The target was a phage ABA sandwich domain-containing protein from Paenibacillaceae, possibly a single domain of it. The binding site lay mainly on helices near the two ends of its chain, beside a strand. The binder was a 113-residue nanobody, numbered sequentially along its chain. All structures, and all judgments of whether a change helped binding, were computed rather than measured.

Target sequence: MLLYIDMQCLARLNQAGFIKPCQGGGPSPYDFYDYNGNEWSLGGQLTNESTVLAPQEVYKQGTRLPTITDLMNWLEIEGFVFSITYNGNGYRVIAQDESGKKYKGKGGTLPYALTSIIEKLLLNRKA

Starting nanobody, the first working design: QVQLQESGGGLVQPGGSLRLSCAASGTTLEGHLTGWYRQAPGKERELVASIFDRYFINYAESVEGRFTISRDNVKNTLYLQMNSLKPEDTAMYYCRDLKTKSWGQGTQVTVSS

Backbone model:
Amino acid sequence: MLLYIDMQCLARLNQAGFIKPCQGGGPSPYDFYDYNGNEWSLGGQLTNESTVLAPQEVYKQGTRLPTITDLMNWLEIEGFVFSITYNGNGYRVIAQDESGKKYKGKGGTLPYALTSIIEKLLLNRKA
Amino acid sequence: QVQLQESGGGLVQPGGSLRLSCAASGTTLEGHLTGWYRQAPGKERELVASIFDRYFINYAESVEGRFTISRDNVKNTLYLQMNSLKPEDTAMYYCRDLKTKSWGQGTQVTVSS
């Protein structure tokens, strides 16, 4: 199971208005990044690309990929009550807003399900 | 610059079908999160369907199974096929491009006998 979302999920969330909750600091060496189409972590490249880069180049020039933790923190900070269920074939996230209305997101992986619910919540936000 | 032009609304009987179109100019919709919203009199505007690509499509629960969103990237046009229409589907329908934060002017759909 991936611990972070891919660039396609990030593009969807960004276009829907996603803003990662403030953490007070710059990029962390424990975060995941896309740099030149490859995924990176503290230990180097996560793909089969053979190039090794200095961590500071990745932090300065790469695109940070939100983690599962970042997505769950967004739900919490935005004030949603939510539950996550795995049924053996996929994940379902139920989120409830302050009015009591419930929304459902689904995905074959937890990052996809969290992306789905956050996208839906953002798309249903009042202007 | 960016313009979204809806068409295809009208009056239809319950159980009927309509196909809405939203032609875009001043931007290219490929790679954009786009969707349809609707607003009935006295109600808030609500999401009907959204599409990022063929793999990432969402529907409101009230329309799932009856409506189909699609996008023709060559014609730069977003579609909403509405089948099995019900009186509660009566609303002004709006096209939206979330990348450019643009709305269309709306097209009226009225379902009544």

In the starting model, the binder's CDR1 met target Q15, CDR2 covered target Q8, A11 and R12, and residues from CDR1, CDR3 and the framework gathered around target L123.

In trial 1, grafting F52N+F56Y onto the working design greatly loosened its predicted grip. Both CDR2 phenylalanines had rested against target Q8 and R12, with F52 also reaching A11. The variant had no reliable binding pose. Replacing a ring with a small amide plausibly removed needed surface, although the hydroxyl added at position 56 may have contributed.

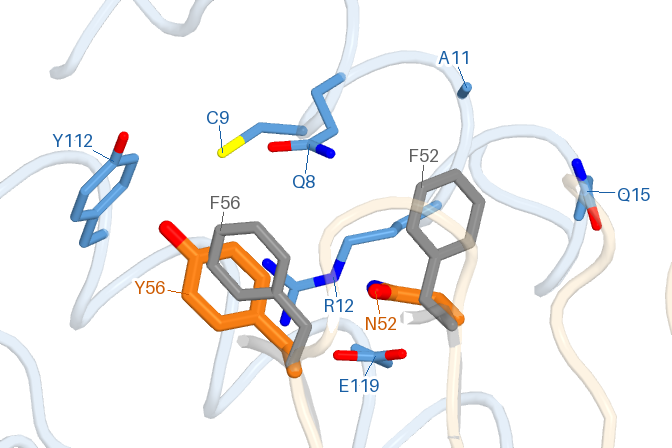
F52N+F56Y overlaid on the earlier pose near target Q8, A11 and R12, with old side chains gray, new ones orange and target residues blue. Throughout, dashed lines are the polar contacts of just the one model drawn; the text goes by what most predictions agree on, which may be fewer bonds.

In trial 2, the computed binding strength of the F52K+Y59Q variant fell sharply, and its placement became uncertain. Binder Y59 had only grazed target K120, whereas F52 had been closely engaged. Lysine at position 52 would bring a positive charge near target R12, a possible but unisolated cause.

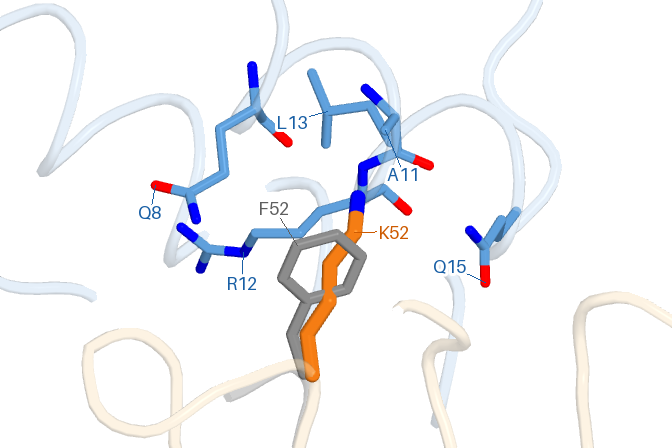
F52K overlaid on the earlier pose near target Q8, A11 and R12.

Trial 3 compared L33I with the working design, and the predicted advantage went to the working design. In CDR1, L33 had contacted target Q15, A16 and L123. Isoleucine kept the backbone hydrogen bond to Q15 and lay against Q15 and R12, but lost A16 and L123. Branching closer to the backbone apparently cost it the reach to those nonpolar partners.

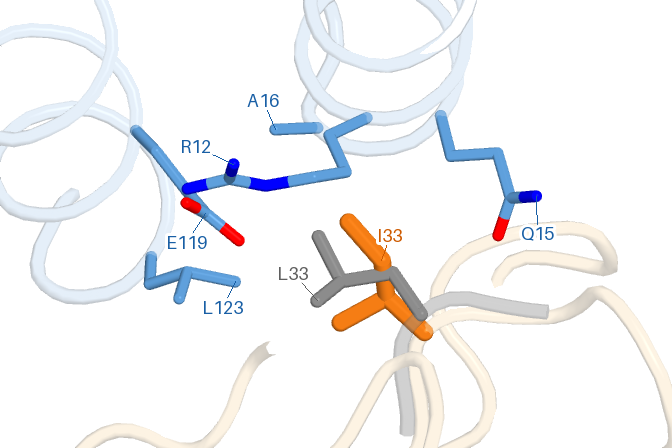
L33I with target R12, Q15, A16 and L123.

In trial 4, the modelled interaction of the L29I+H32R variant was severely weakened, leaving no dependable pose. Within CDR1, L29 had made no steady target contact and H32 had only brushed target Q15, so the contacts did not explain the loss.

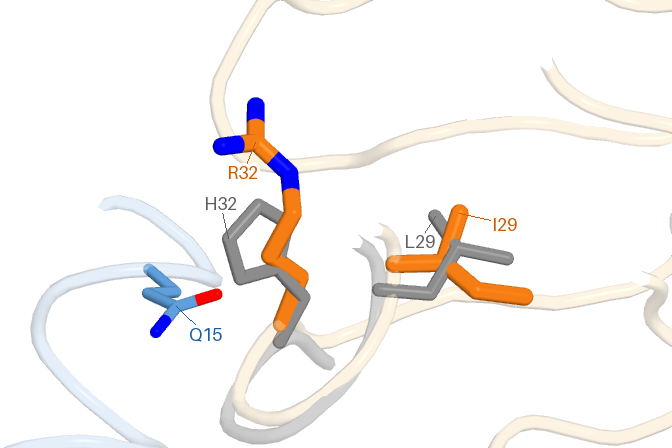
L29I+H32R with target Q15.

In trial 5, adding G31R left the predicted grip about the same. This CDR1 position bonded to target Q15 through its backbone before and after, which probably explained its tolerance of a long side chain. Elsewhere, binder N58 gained contacts with target S116 and K120, and binder Y59 a backbone hydrogen bond to K120, without a clear net benefit. The change was not kept.

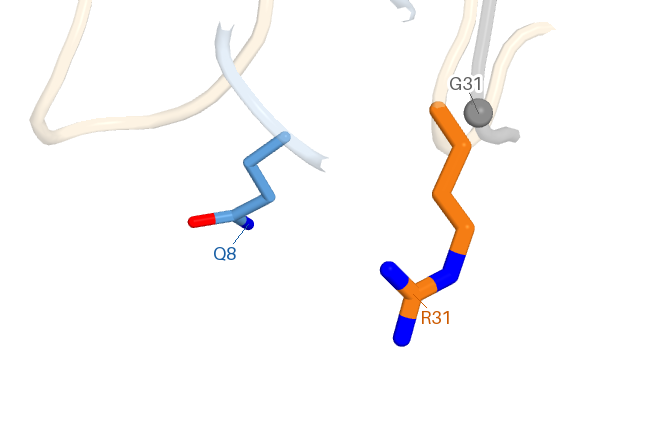
G31R with target Q8.

For L33F+F52L, in trial 6, expected binding strength shrank greatly, and no convincing complex emerged. Both positions stayed hydrophobic, but the side chain facing target A16 and L123 grew while the one covering Q8, A11 and R12 lost its ring. Shape therefore seemed to matter at one or both positions.

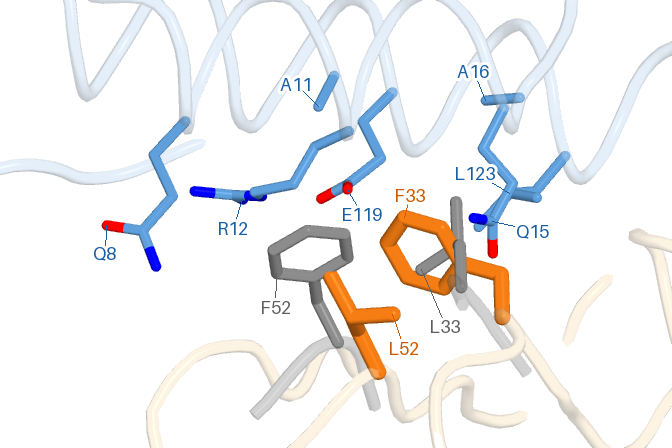
L33F+F52L with target Q8, R12, Q15, A16 and L123.

Trial 7 set S50R against the working design, which held a large predicted advantage. The small CDR2 serine had made only marginal contact with target L123. The variant could not be placed reliably, perhaps because arginine crowded this part of the interface.

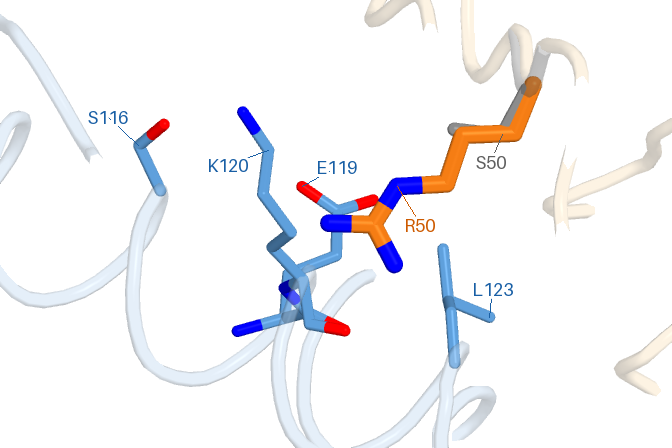
S50R overlaid on the earlier pose near target E119, K120 and L123.

In trial 8, the computed interaction of the S50D variant was also greatly weakened, with no settled pose. Aspartate would put a carboxylate near target E119 and the nonpolar L123. Since both charges fared badly, position 50 appeared to need a small, neutral residue.

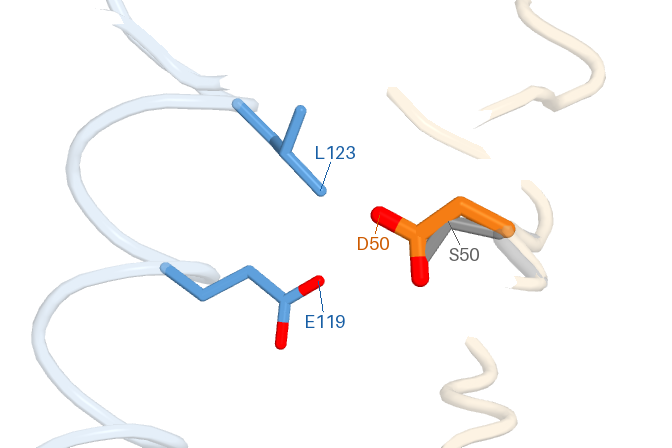
S50D overlaid on the earlier pose near target E119 and L123.

In trial 9, introducing L98Y+K99I greatly loosened the modelled grip and left the binding arrangement unresolved. In CDR3, L98 had leaned on target L123 and K99 on target Q15. The bulkier tyrosine or the shorter, branched isoleucine could have spoiled that fit, but neither was tested alone.

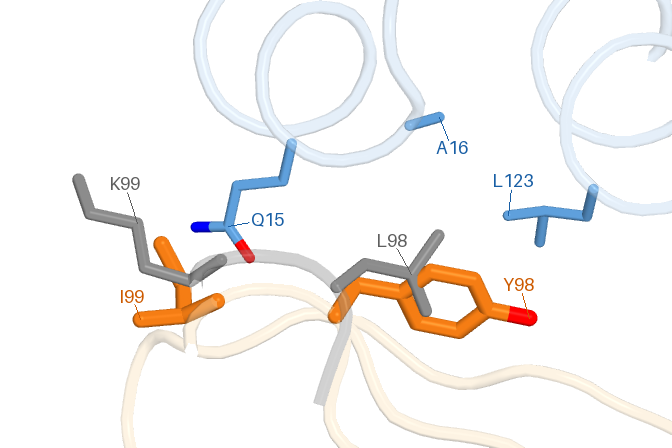
L98Y+K99I with target Q15, A16 and L123.

For the F52E variant in trial 10, predicted binding strength dropped steeply, and no trustworthy pose remained. This change isolated position 52. Although glutamate could in principle pair with target R12, charge apparently could not replace a flat ring lying across Q8, A11 and R12.

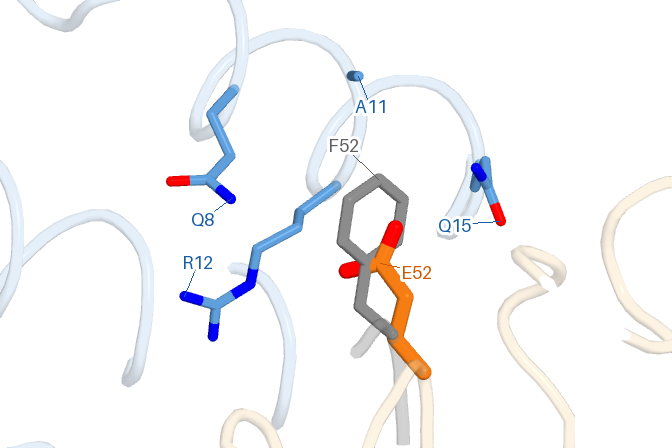
F52E with target Q8, A11 and R12.

Trial 11 weighed F52D+D53N against the working design, and the prediction strongly favored the working design. The variant, whose position on the target was uncertain, lacked the F52 ring and altered the aspartate that had hydrogen-bonded to target Q8. Given trial 10, the acid at position 52 could have been enough to cause the loss.

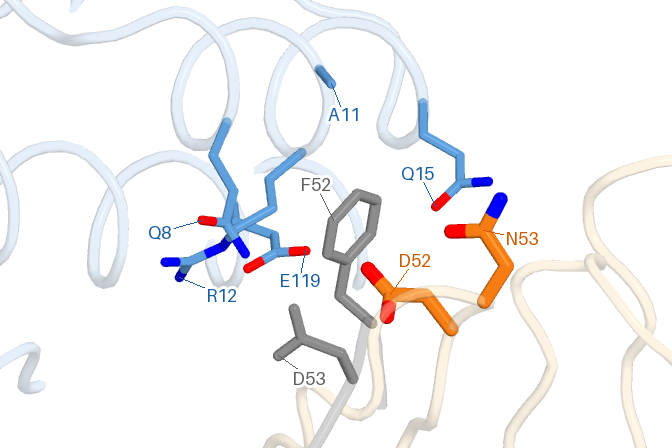
F52D+D53N with target Q8, A11 and R12.

In trial 12, the expected interaction of the G31Y+L33T variant was much weakened, and no clear pose was found. Both original residues had made backbone hydrogen bonds to target Q15. Because position 31 had accepted arginine, the likelier cause was threonine, a short, polar substitute for the leucine that reached target A16 and L123.

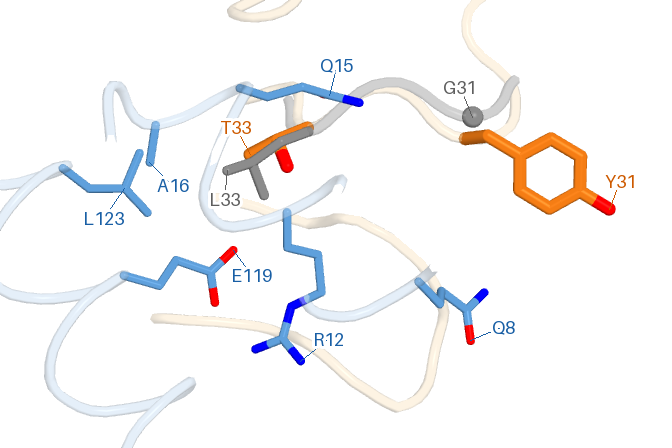
G31Y+L33T with target Q15, A16 and L123.

In trial 13, H32R alone greatly loosened the predicted grip and left the pose in doubt, so it could account for trial 4 without L29I. The histidine's slight contact with target Q15 offered little explanation. It may instead have supported the CDR1 shape that presented G31 and L33.

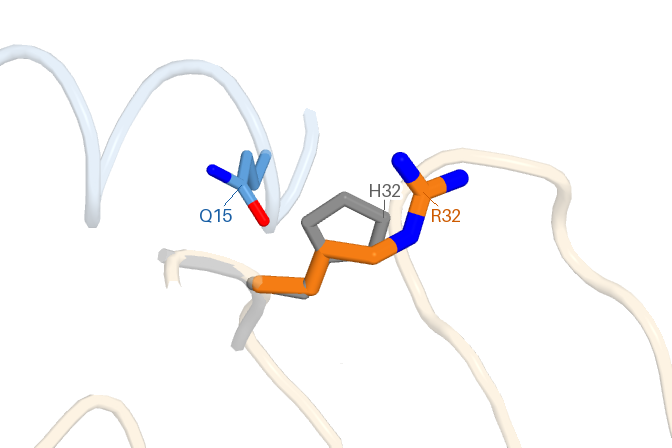
H32R with target Q15.

For D53N+Y55G, in trial 14, computed binding strength grew, and the variant became the working design. Position 53 went from a hydrogen bond with target Q8 to a glancing contact, and position 55 had no steady contact before or after. However, binder F56 gained contact with target Y112. Glycine may have let CDR2 settle differently, but the two changes were not separated.

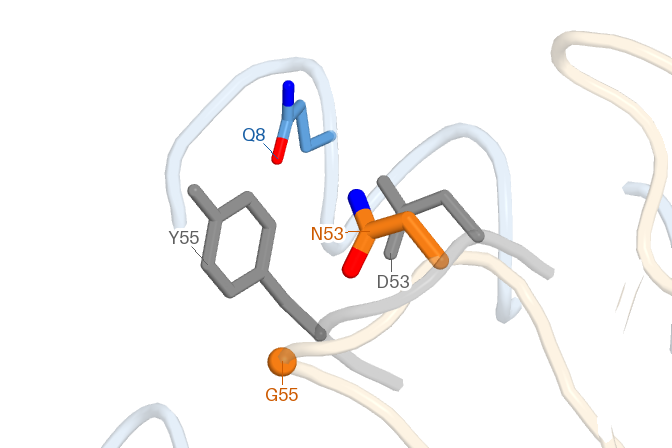
D53N+Y55G with target Q8.

Trial 15 compared F52W+Y59N with the new working design, which kept a wide predicted lead. F52 had lain against target Q8 and R12, and the Y59 backbone had bonded to target K120. The variant had no credible pose. Tryptophan may have been too large despite being aromatic, although Y59N could share responsibility.

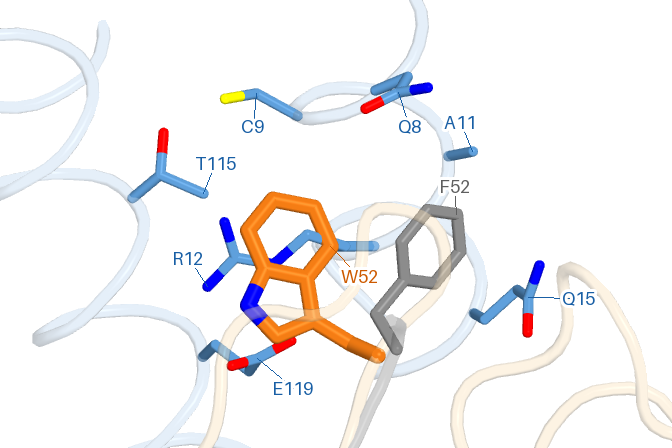
F52W overlaid on the earlier pose near target Q8, A11 and R12.

In trial 16, the modelled interaction of the R54E variant was strengthened, and the change was carried forward. Neither residue at this CDR2 position contacted the target steadily. Elsewhere, binder S50 gained a hydrogen bond to target E119, N58 bonded to the backbone of target S116, and framework E61 met target K104. The benefit seemed indirect, possibly because a more negative binder suited this lysine-rich site.

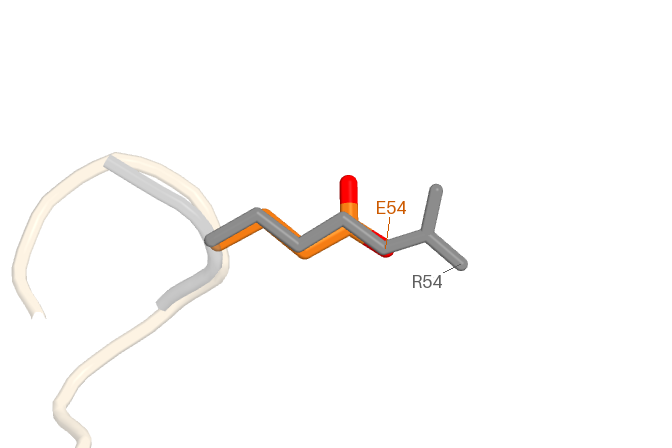
R54E, with no target residue close enough to be drawn.

In trial 17, grafting H32Q+L33Q onto the working design greatly loosened its expected grip, and the complex became ill-defined. H32 had only skimmed target Q15, while L33 had by then contacted Q15, A16, E119 and L123. A polar amide probably suited that leucine's niche poorly, though position 32 had also been sensitive.

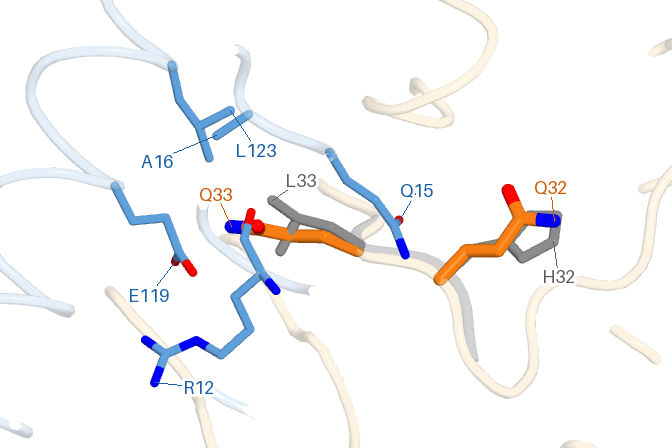
H32Q+L33Q overlaid on the earlier pose near target Q15, A16, E119 and L123.

For N53Q+K101E, in trial 18, predicted binding strength grew, and both changes were kept. The longer glutamine restored a hydrogen bond to target Q8, which asparagine had scarcely reached. Binder position 101, in CDR3, had no steady contact in either form, but the change made the binder more negative again. Framework Y37 and R45 gained contact with target A127, and L47 with target K120. Neither change could be credited alone.

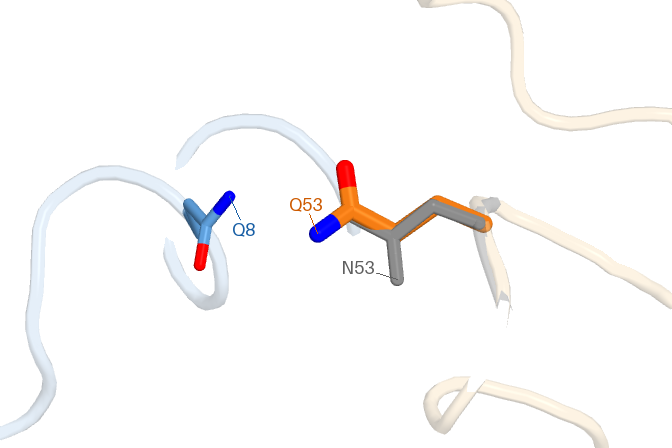
N53Q with target Q8.

The best design carried D53Q+R54E+Y55G+K101E. It was predicted to bind far better than the start, with a confidently modelled interface.

Final sequence: QVQLQESGGGLVQPGGSLRLSCAASGTTLEGHLTGWYRQAPGKERELVASIFQEGFINYAESVEGRFTISRDNVKNTLYLQMNSLKPEDTAMYYCRDLKTESWGQGTQVTVSS

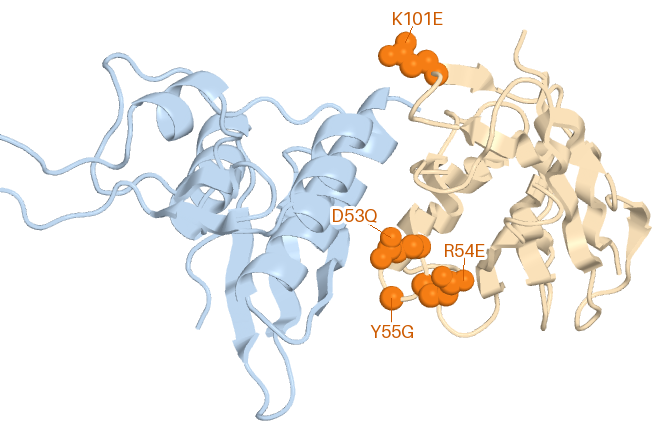
The final complex, with the target pale blue, the binder pale orange and side chains that differ from the start as orange spheres.

Overall, the predictions favored preserving the hydrophobic contacts: phenylalanine at binder position 52, beside F56, against target Q8 and R12, and leucine at position 33 against target Q15, A16, E119 and L123. Binder Y37, L47 and L98 completed the cluster around L123, while K99 and the backbones of G31 and L33 held target Q15.

Around that core, the favored design used neutral hydrogen-bonding side chains, with S50 facing target E119, Q53 facing Q8, and N58 facing S116 and E119. Binder E46, E61 and E64 formed salt bridges with target K101, K120 and K106, respectively, although these positions were never varied. The predictions argued against replacing F52 or L33, placing charge at position 50, or putting arginine at position 32. They favored adjusting the periphery instead, particularly CDR2 positions 53 to 55, and were consistent with a preference for less positive charge on the binder.